User: The target is a DUF192 domain-containing protein from Flavobacteriaceae, and the design is a 75-residue helical minibinder.

Target sequence: MKTQHLIKFSLIGLLGILIISCKEEAKQQRIETPEVSFTKEGELHFTKATGDTIATIEIEFAKTDYEQQTGLMYRKSMKANRGMLFVYTNEQPRPYFYMKDTYINLDLIYINAKGELVDFNENAQAFDETTLSSNKPAQYVLEVNAGMVKKWGLNLGDKASFTEL

Starting binder: SEDEAIELLMLETLEELVDILEEQQENGASADAFKATYDLYRALKKALEARVKKNGSKYAEDVEAAKLRIRKIMR

In silico complex, binder last:
């Protein structure tokens, strides 16, 4: 009897049915945690390709595995001209972002090794665990408050440069 | 039990999806390929979590271990 094979085939095909049948989702719950404060670790400058300054912001860095896995999780607020810059060792597509445990809505700004803004994910919603991604190779990803890409008037092809304190 | 057999099969499938996601991250898979696998993982995880909670399943710790593996890949 091929019951084990039928169960596995049935489960794979059943995955779609289980998604539909499991509509009783628990309400997304926010975890009450101590507020993590911002610590300025650098500055980031947005400029137009022509060289004109657009904005200057204060940043924290996410460089270690732990910092990148955590990001801005648990932060209850962030001032408008602040952000977190994820720094990678290589330039590649970055499909690995989500808003798990993240209380504030964010804009994601994808930056290549030359400092060009190559993609945006605007208005990422708090606690949304769907993946946020870009097929544009990026060496940096910058997280800022949702709406700031529009407020600063950032466009693809604008530049970002940063300094560490 | 029948519930435990279903939950085990769902868990084994979930762990296979996590294996695939880890390989995709290591090998630099396209964003579209990663998203496709990740969406399946999310759907299966949600369904399995609901069953594990409802039934008081012995697989609860295994589901949490799979989620921890994913947290290490994700931001």
């Amino acid at each position: 009897m091929k019951t084990q094979h039928l169960i596995k085939f049935s489960l794979i095909g059943l995955l779609g049915i289980l998604i539909i049948s499991c509509k009783e989702e628990a309400k997304q719950q926010r975890i009450e945690t101590p507020e993590v404060s911002f610590t300025k670790e650098g500055e980031l400058h947005f400029t137009k390709a022509t060289g004109d300054t657009i904005a200057t912001i204060e940043i924290e860095f996410a460089k270690t595995d732990y910092e990148q896995q955590t990001g801005l999780m648990y932060r209850k607020s962030m001032k408008a001209n602040r952000g977190m810059l994820f720094v990678y060792t290589n330039e590649q597509p970055r499909p690995y972002f989500y808003m798990k445990d993240t209380y504030i809505n964010l804009d994601l700004i994808y930056i290549n090794a030359k400092g060009e803004l190559v993609d945006f994910n605007e208005n990422a919603q708090a606690f949304d665990e769907t993946t946020l991604s870009s097929n544009k190779p990026a060496q940096y990803v910058l997280e800022v408050n949702a709406g700031m890409v529009k407020k600063w008037g950032l466009n693809l092809g604008d530049k970002a440069s940063f300094t560490e304190l | 039990s029948e519930d435990e057999a279903i939950e085990l099969l769902m868990l084994e499938t979930l762990e296979e999806l996590v294996d695939i996601l880890e390989e995709q991250q290591e090998n630099g898979a396209s964003a579209d390929a990663f998203k496709a696998t990740y969406d399946l993982y999310r759907a299966l995880k949600k369904a399995l979590e609901a069953r594990v909670k409802k039934n008081g399943s012995k697989y609860a710790e295994d589901v949490e271990a799979a989620k921890l593996r994913i947290r290490k890949i994700m931001r």

Where does the binder sit?

Expert: It lies on a surface made mostly of loops. Its second helix runs across target P95, Y96, E129, T130, T131 and N135, while its C-terminal end reaches target Q69, Y74 and the aromatic stretch Y96, F97 and Y98. All structures and outcomes here are computed rather than measured, with each effect drawn from a comparison of predicted interfaces.

User: Is the binder mutant I73V predicted to strengthen or weaken binding?

Expert: It is predicted to strengthen it, and it becomes the working design. Position 73, at the end of helix 3, only grazes target Y96 with either side chain. The pose shifts, however, so that binder K72 rests against target Q69 and binder R75 hydrogen bonds to target Q68. The smaller valine may let this end settle more closely.

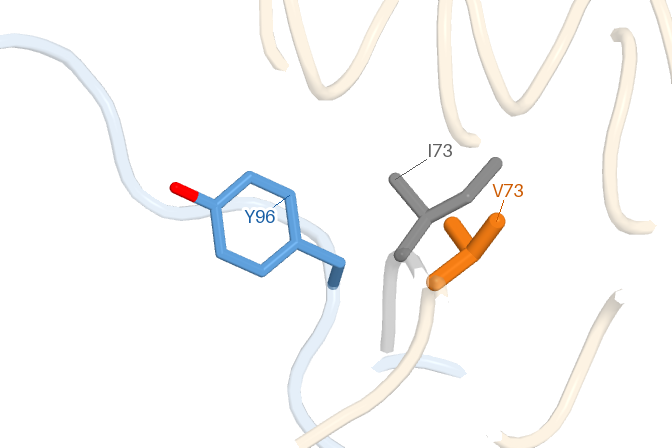
I73V beside target Y96, with the old side chain in gray, the new one in orange and the target in blue. These views use one predicted model apiece and draw its polar contacts as dashes; the text goes by what most predictions agree on, which may be fewer bonds.

User: Does Y38L+A50M make this a better binder?

Expert: No, the prediction is a far worse one, with no reliable placement on the target. In helix 2, binder Y38 normally hydrogen bonds to the backbone of target E129 and lies against target T130 and T131, while binder A50 has no lasting contact. Losing the ring and hydroxyl is the likelier cause, though the two changes are not separated.

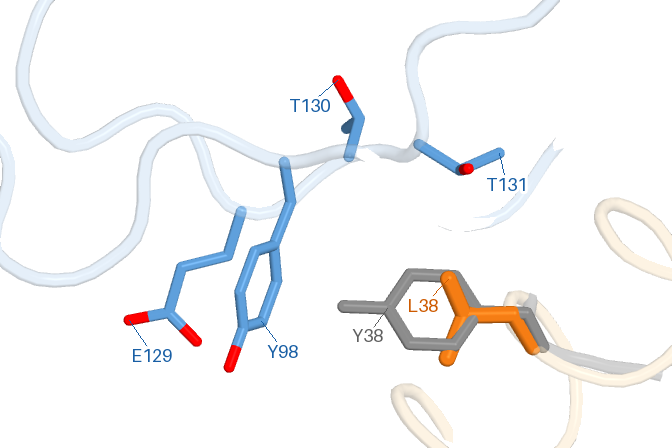
Y38L with target Y98, E129, T130 and T131.

User: Is Y38H expected to bind more tightly than the working design?

Expert: No, less tightly. Histidine hydrogen bonds to target T131, which binder F34 now also touches, but it gives up tyrosine's packing and its bond to the target E129 backbone. The shorter side chain probably cannot span this loop as well.

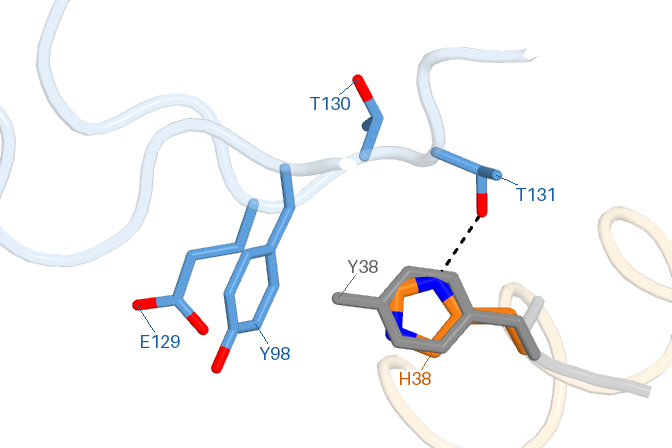
Y38H near target Y98, E129, T130 and T131.

User: Is A47E+M74L harmful or helpful to the complex?

Expert: Very harmful, in the prediction. In the binder's tail, leucine still meets target Y96 and Y98, as methionine does. In helix 2, glutamate 47 touches target L18 and C22, where alanine has no steady partner. The pose moves, separating binder F34 from target P95 and breaking the backbone hydrogen bond from binder K72 to target Q69. Either change could be responsible.

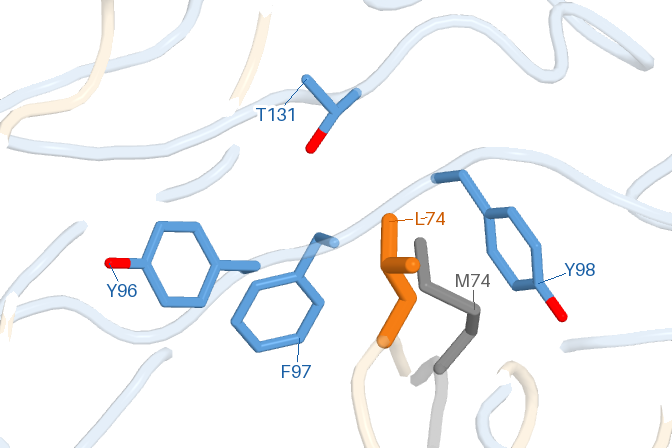
M74L among target Y96, F97, Y98 and T131.

User: Would R42K+L44I strengthen or weaken binding?

Expert: It is predicted to weaken it greatly. Binder R42, in helix 2, lies against target E129 and T130, whereas lysine only brushes T130. Position 44 has no regular contact either way. Binder Y38 also loses its hold on target E129 and T130, and binder K35 leaves target T131. New hydrogen bonds from binder R75 apparently cannot offset that loosening.

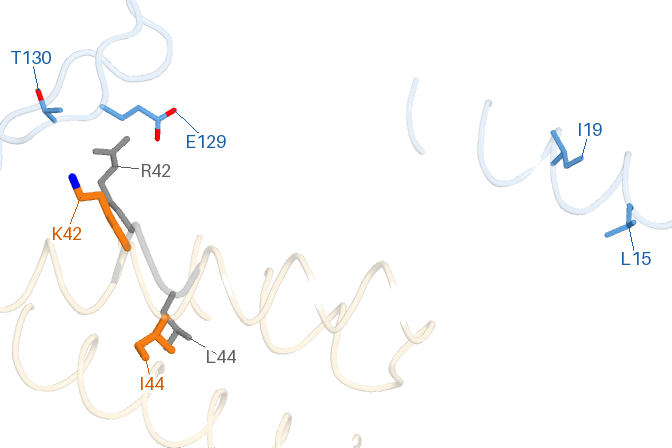
R42K+L44I with target L15, I19, E129 and T130.

User: Does L40Q+R42L improve the binder?

Expert: Yes, it is predicted to, and both changes join I73V in the working design. Leucine 42 keeps arginine's packing against target E129 and T130, which suggests that this spot needs nonpolar contact more than positive charge. Position 40, also in helix 2, stays off the target before and after. The contacts don't explain the gain or show which change supplies it.

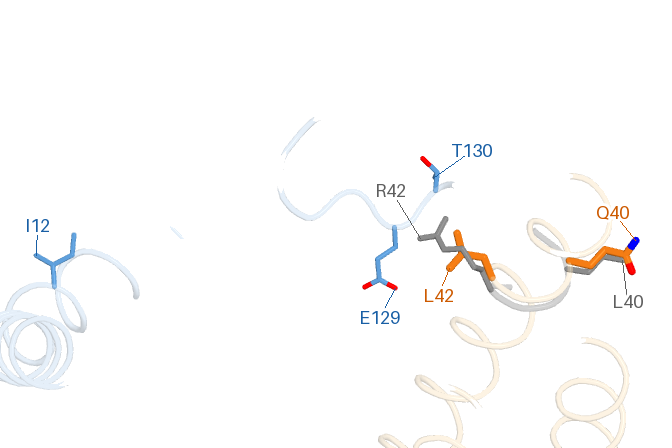
L40Q+R42L with target I12, E129 and T130.

User: Does R71S bind more tightly than this working design?

Expert: No, predicted binding is about as tight, and the arginine stays. From helix 3, it forms a hydrogen bond with target Y74 and a salt bridge with target D101. Serine, in a shifted pose, merely skims target Q69, Y98 and K100. Those polar bonds may be worth little because water competes for the same groups.

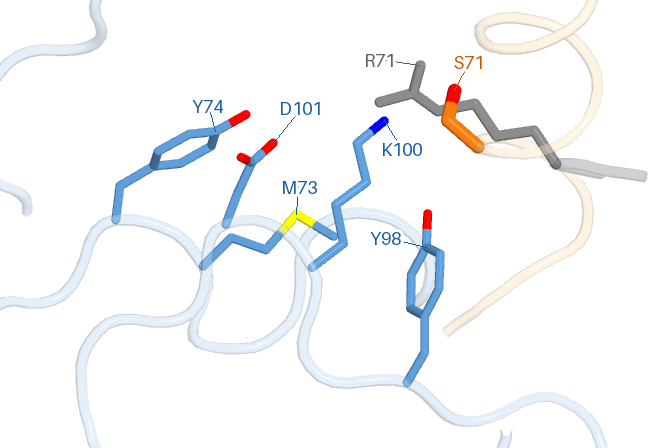
R71S near target M73, Y74, Y98, K100 and D101.

User: Does D32H+F34L harm or help the complex?

Expert: It is predicted to harm it severely, leaving no dependable pose. Both positions are in helix 2, where binder D32 hardly reaches target N135 and binder F34 sits against target P95 and Y96. An aromatic ring suits proline and tyrosine surfaces, so leucine may fit poorly, but the histidine could contribute too.

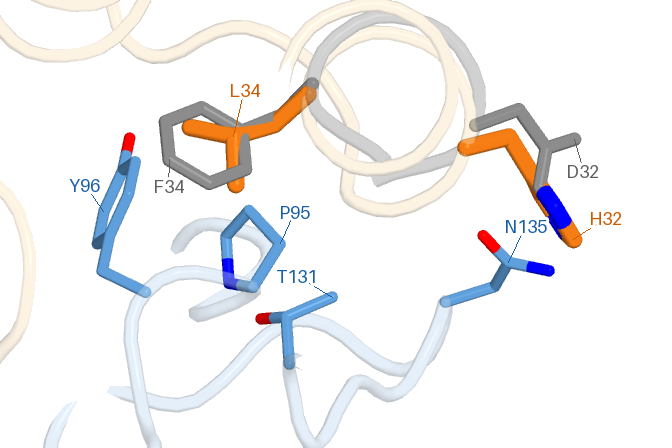
D32H+F34L with target P95, Y96, T131 and N135.

User: Is D32K alone predicted to strengthen or weaken binding?

Expert: To weaken it. The faint contact with target N135 disappears and the binder shifts. Far from the change, binder R75 loses its hydrogen bond to target Q68, its packing with target Q69 and its backbone pairing with target Y98. Aspartate often stabilizes the start of a helix, so reversing the charge may act through the binder's own structure.

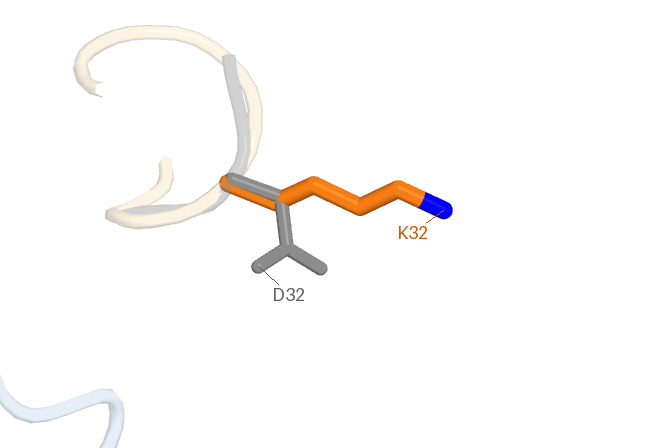
D32K, with no target residue near enough to be drawn.

User: Does K54A+R75I make a better binder?

Expert: No, a much worse one by prediction, and its position on the target becomes uncertain. Binder K54, in helix 2, has no steady partner. The terminal R75 hydrogen bonds to target Q68, lies along target Q68, Q69 and F97, and pairs its backbone with target Y96 and Y98. Short, branched isoleucine probably cannot fill that role, although its effect is not isolated.

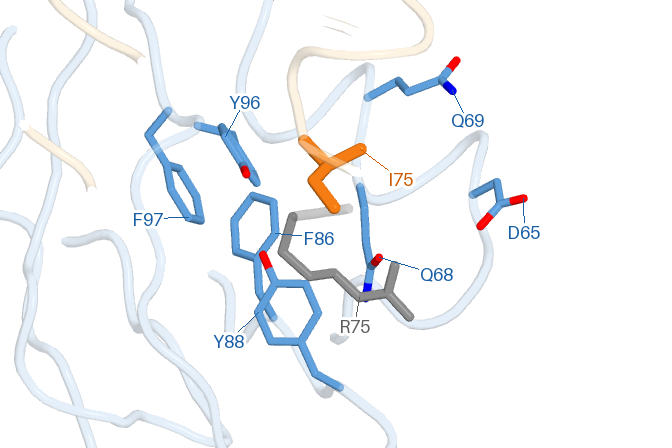
R75I among target Q68, Q69, F86, Y88, Y96 and F97.

User: Does K35R+R75E hold the target more tightly than the working design?

Expert: No, it is expected to hold far less tightly, and no trustworthy pose emerges. Binder K35, in helix 2, normally leans on target T131, and arginine preserves its charge. Glutamate at 75 shortens a well-connected side chain and adds a negative charge beside the terminal carboxylate. That looks the more disruptive change, but K35R may share the blame.

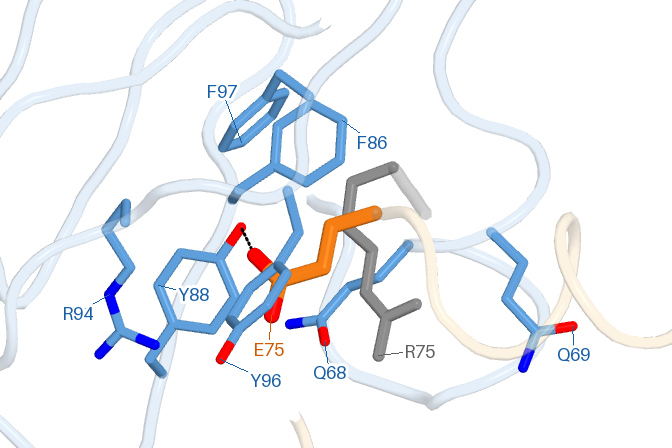
R75E among target Q68, Q69, F86, Y88, R94, Y96 and F97.

User: Is K35R+Y38W harmful or helpful?

Expert: Strongly harmful, as modelled, although the local contacts look sound. Arginine still meets target T131. Tryptophan keeps the bond to the target E129 backbone and the contact with target T131, trading target T130 for Y98. Elsewhere, binder L42 leaves target T130 and binder K72 loses its backbone bond to target Q69. The bulkier pair may disturb the fit along the helix.

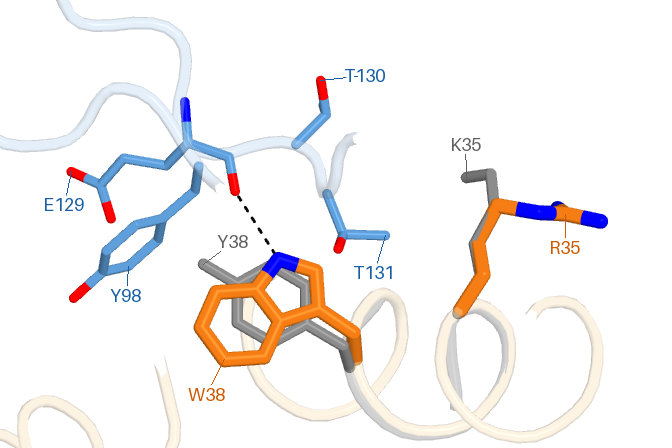
K35R+Y38W with target Y98, E129, T130 and T131.

User: Should K35A strengthen or weaken binding?

Expert: The prediction is weaker binding. Lysine rests against target T131, whereas alanine scarcely reaches it, and the pose shifts. Lysine's long hydrocarbon stem can serve as a packing surface, which a lone methyl group probably cannot replace.

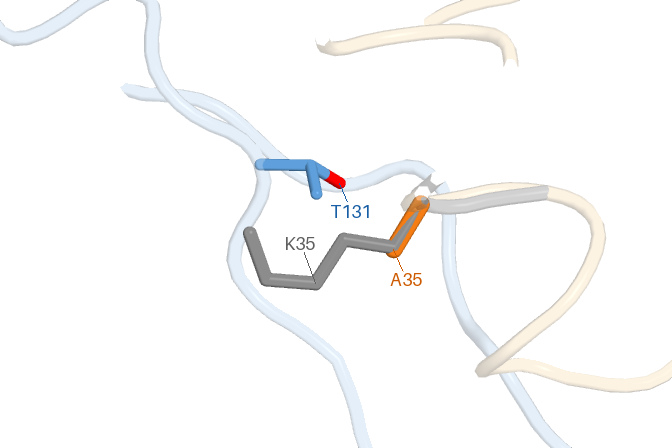
K35A beside target T131.

User: Is the binder better with Q24L+A31L?

Expert: No, it is predicted to be far worse. Position 24, in helix 1, only brushes target Y96 either way. In helix 2, alanine 31 touches target N135, and leucine adds target P93's neighbor P95 along with target S133 and S134. Yet the binder moves, its F34 leaves target P95, and its K72 and R75 lose backbone bonds to target Q69 and Y98, respectively. Leucine 31 may act as a wedge, though Q24L cannot be excluded.

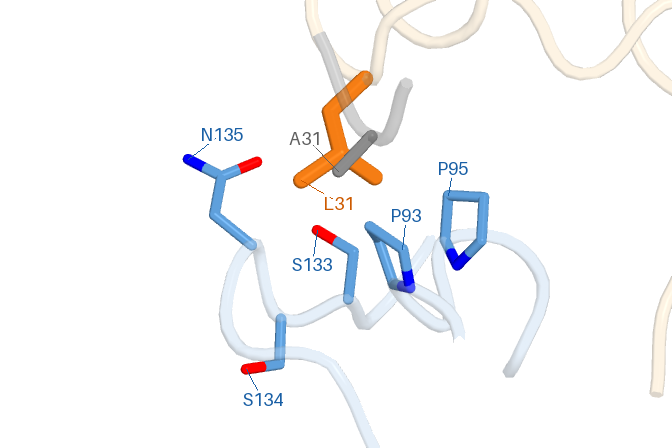
A31L with target P93, P95, S133, S134 and N135.

User: Does D32N bind more tightly than the working design?

Expert: No, computed binding is weaker. Asparagine grazes target N135 just as aspartate does, but binder A31 loses that residue, and binder R75 loses its packing with target Q69 and backbone pairing with target Y98. Binder K67 also approaches the like-charged target K100. Since even this similarly shaped replacement falls short, the negative charge at 32 seems to matter, perhaps indirectly.

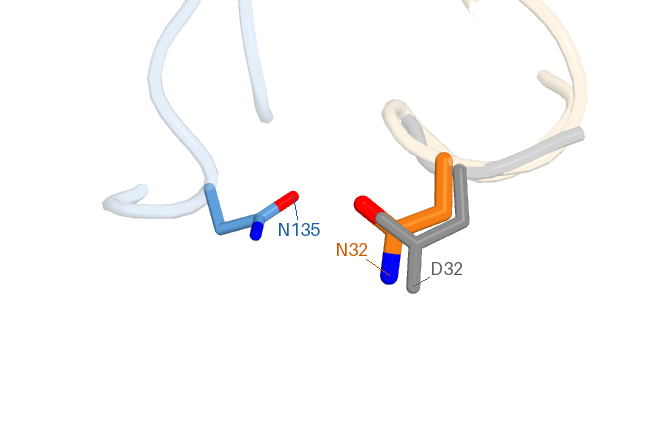
D32N beside target N135.

User: Is Q25K harmful or helpful to the complex?

Expert: Helpful, according to the prediction, so it enters the working design. In helix 1, lysine stays against target Y96, without the backbone hydrogen bond seen with glutamine. Binder R71 gains a hydrogen bond to target T70, and binder R75 swaps its bond to target Q68 for one to the target Q69 backbone. Against that, binder A31 leaves target N135, binder K72 loses its bond to target Q69, and binder K67 nears target K100. This mixed exchange does not clearly explain the gain.

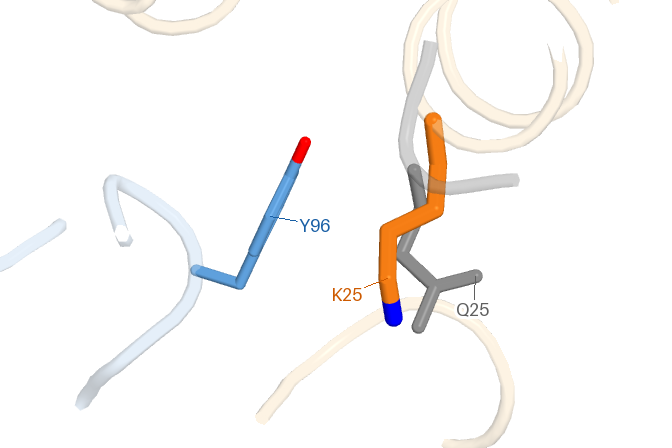
Q25K beside target Y96.

User: Is K25L predicted to strengthen or weaken binding?

Expert: To weaken it. Leucine also lies against target Y96, so that contact alone seems insufficient. Binder A31 moves from target P95 back to N135, binder R71 exchanges target T70 for a salt bridge with target D101, and binder K72 regains its bond to target Q69. Lysine's charged tip may favor a better overall arrangement.

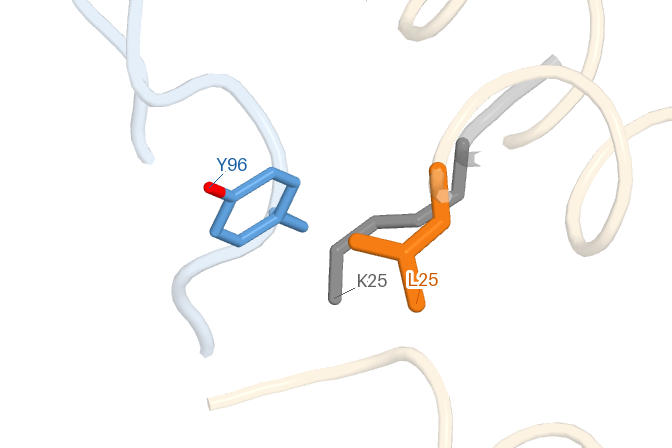
K25L next to target Y96.

User: Does M74V make this a better binder?

Expert: No, the modelled mutant is far worse. Valine keeps the tail's contacts with target Y96 and Y98 and even adds target F97. Binder R75 regains backbone pairing with target Y98 but loses its bond to the target Q69 backbone, and binder R71 lets go of target T70. Flexible, unbranched methionine may fit these rings best, which would also agree with the mutant containing M74L.

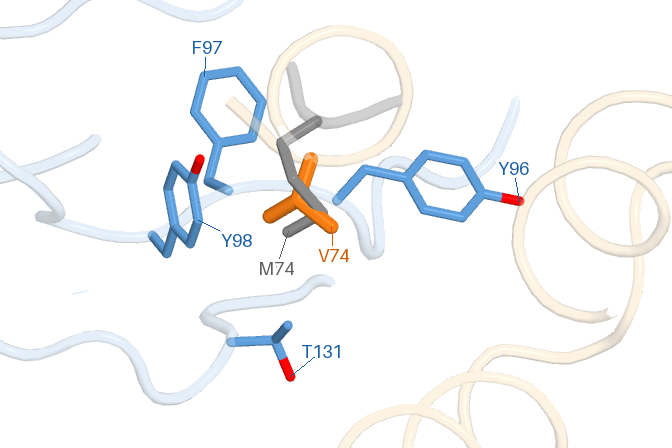
M74V among target Y96, F97, Y98 and T131.

User: Does K25E bind more tightly than the working design?

Expert: No, it is predicted to bind less tightly. Glutamate still touches target Y96, and binder K72 and R75 recover earlier hydrogen bonds. However, the bonds from binder R71 to target T70 and from binder R75 to the target Q69 backbone disappear. With glutamine, leucine and glutamate all behind lysine, positive charge seems preferred here, although no salt bridge accounts for it.

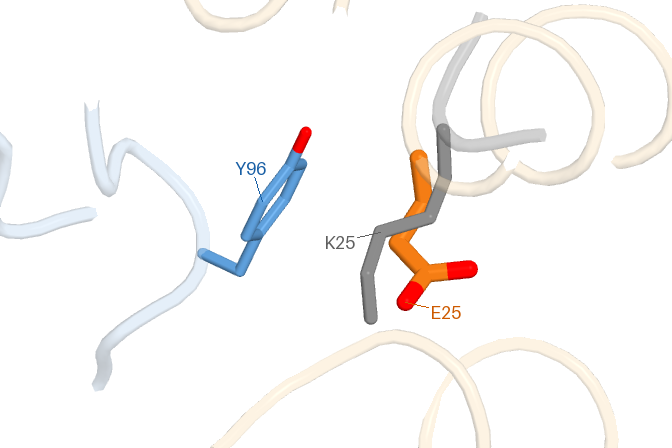
K25E alongside target Y96.

User: Which design is best overall?

Expert: The one carrying Q25K+L40Q+R42L+I73V. It is predicted to bind far better than the starting design, and its interface is modelled with confidence.

Final sequence: SEDEAIELLMLETLEELVDILEEQKENGASADAFKATYDQYLALKKALEARVKKNGSKYAEDVEAAKLRIRKVMR

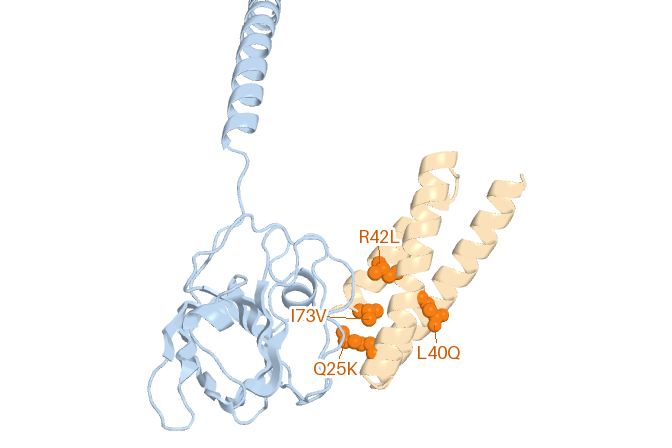
The whole final complex, with the target in pale blue, the binder in pale orange and the side chains that differ from the start as orange spheres.

User: What does this target want from a binder?

Expert: The predictions favor two anchoring regions. One is binder helix 2, with aromatic F34 on target P95 and Y96, and Y38 hydrogen bonded to the target E129 backbone. Around them, the binder's long K35 covers target T131, its nonpolar L42 meets target E129 and T130, and its K45 forms a salt bridge with target E129. The other is the binder's tail, where flexible M74 lies against target Y96 and Y98, and long, positive R75 combines packing among aromatic rings with hydrogen bonds to the target backbone.

In supporting binder positions, the predictions favor lysine at 25, aspartate at 32 and valine at 73, while 71 tolerates serine. They disfavor histidine at 38, alanine at 35, valine at 74 and losing the acid at 32. Bulk at 31, leucine at 34, leucine or tryptophan at 38, lysine at 42 and replacing R75 also look risky, though that evidence comes only from paired changes. Extra contacts at one position are no gain in these predictions if the rest of the interface loosens.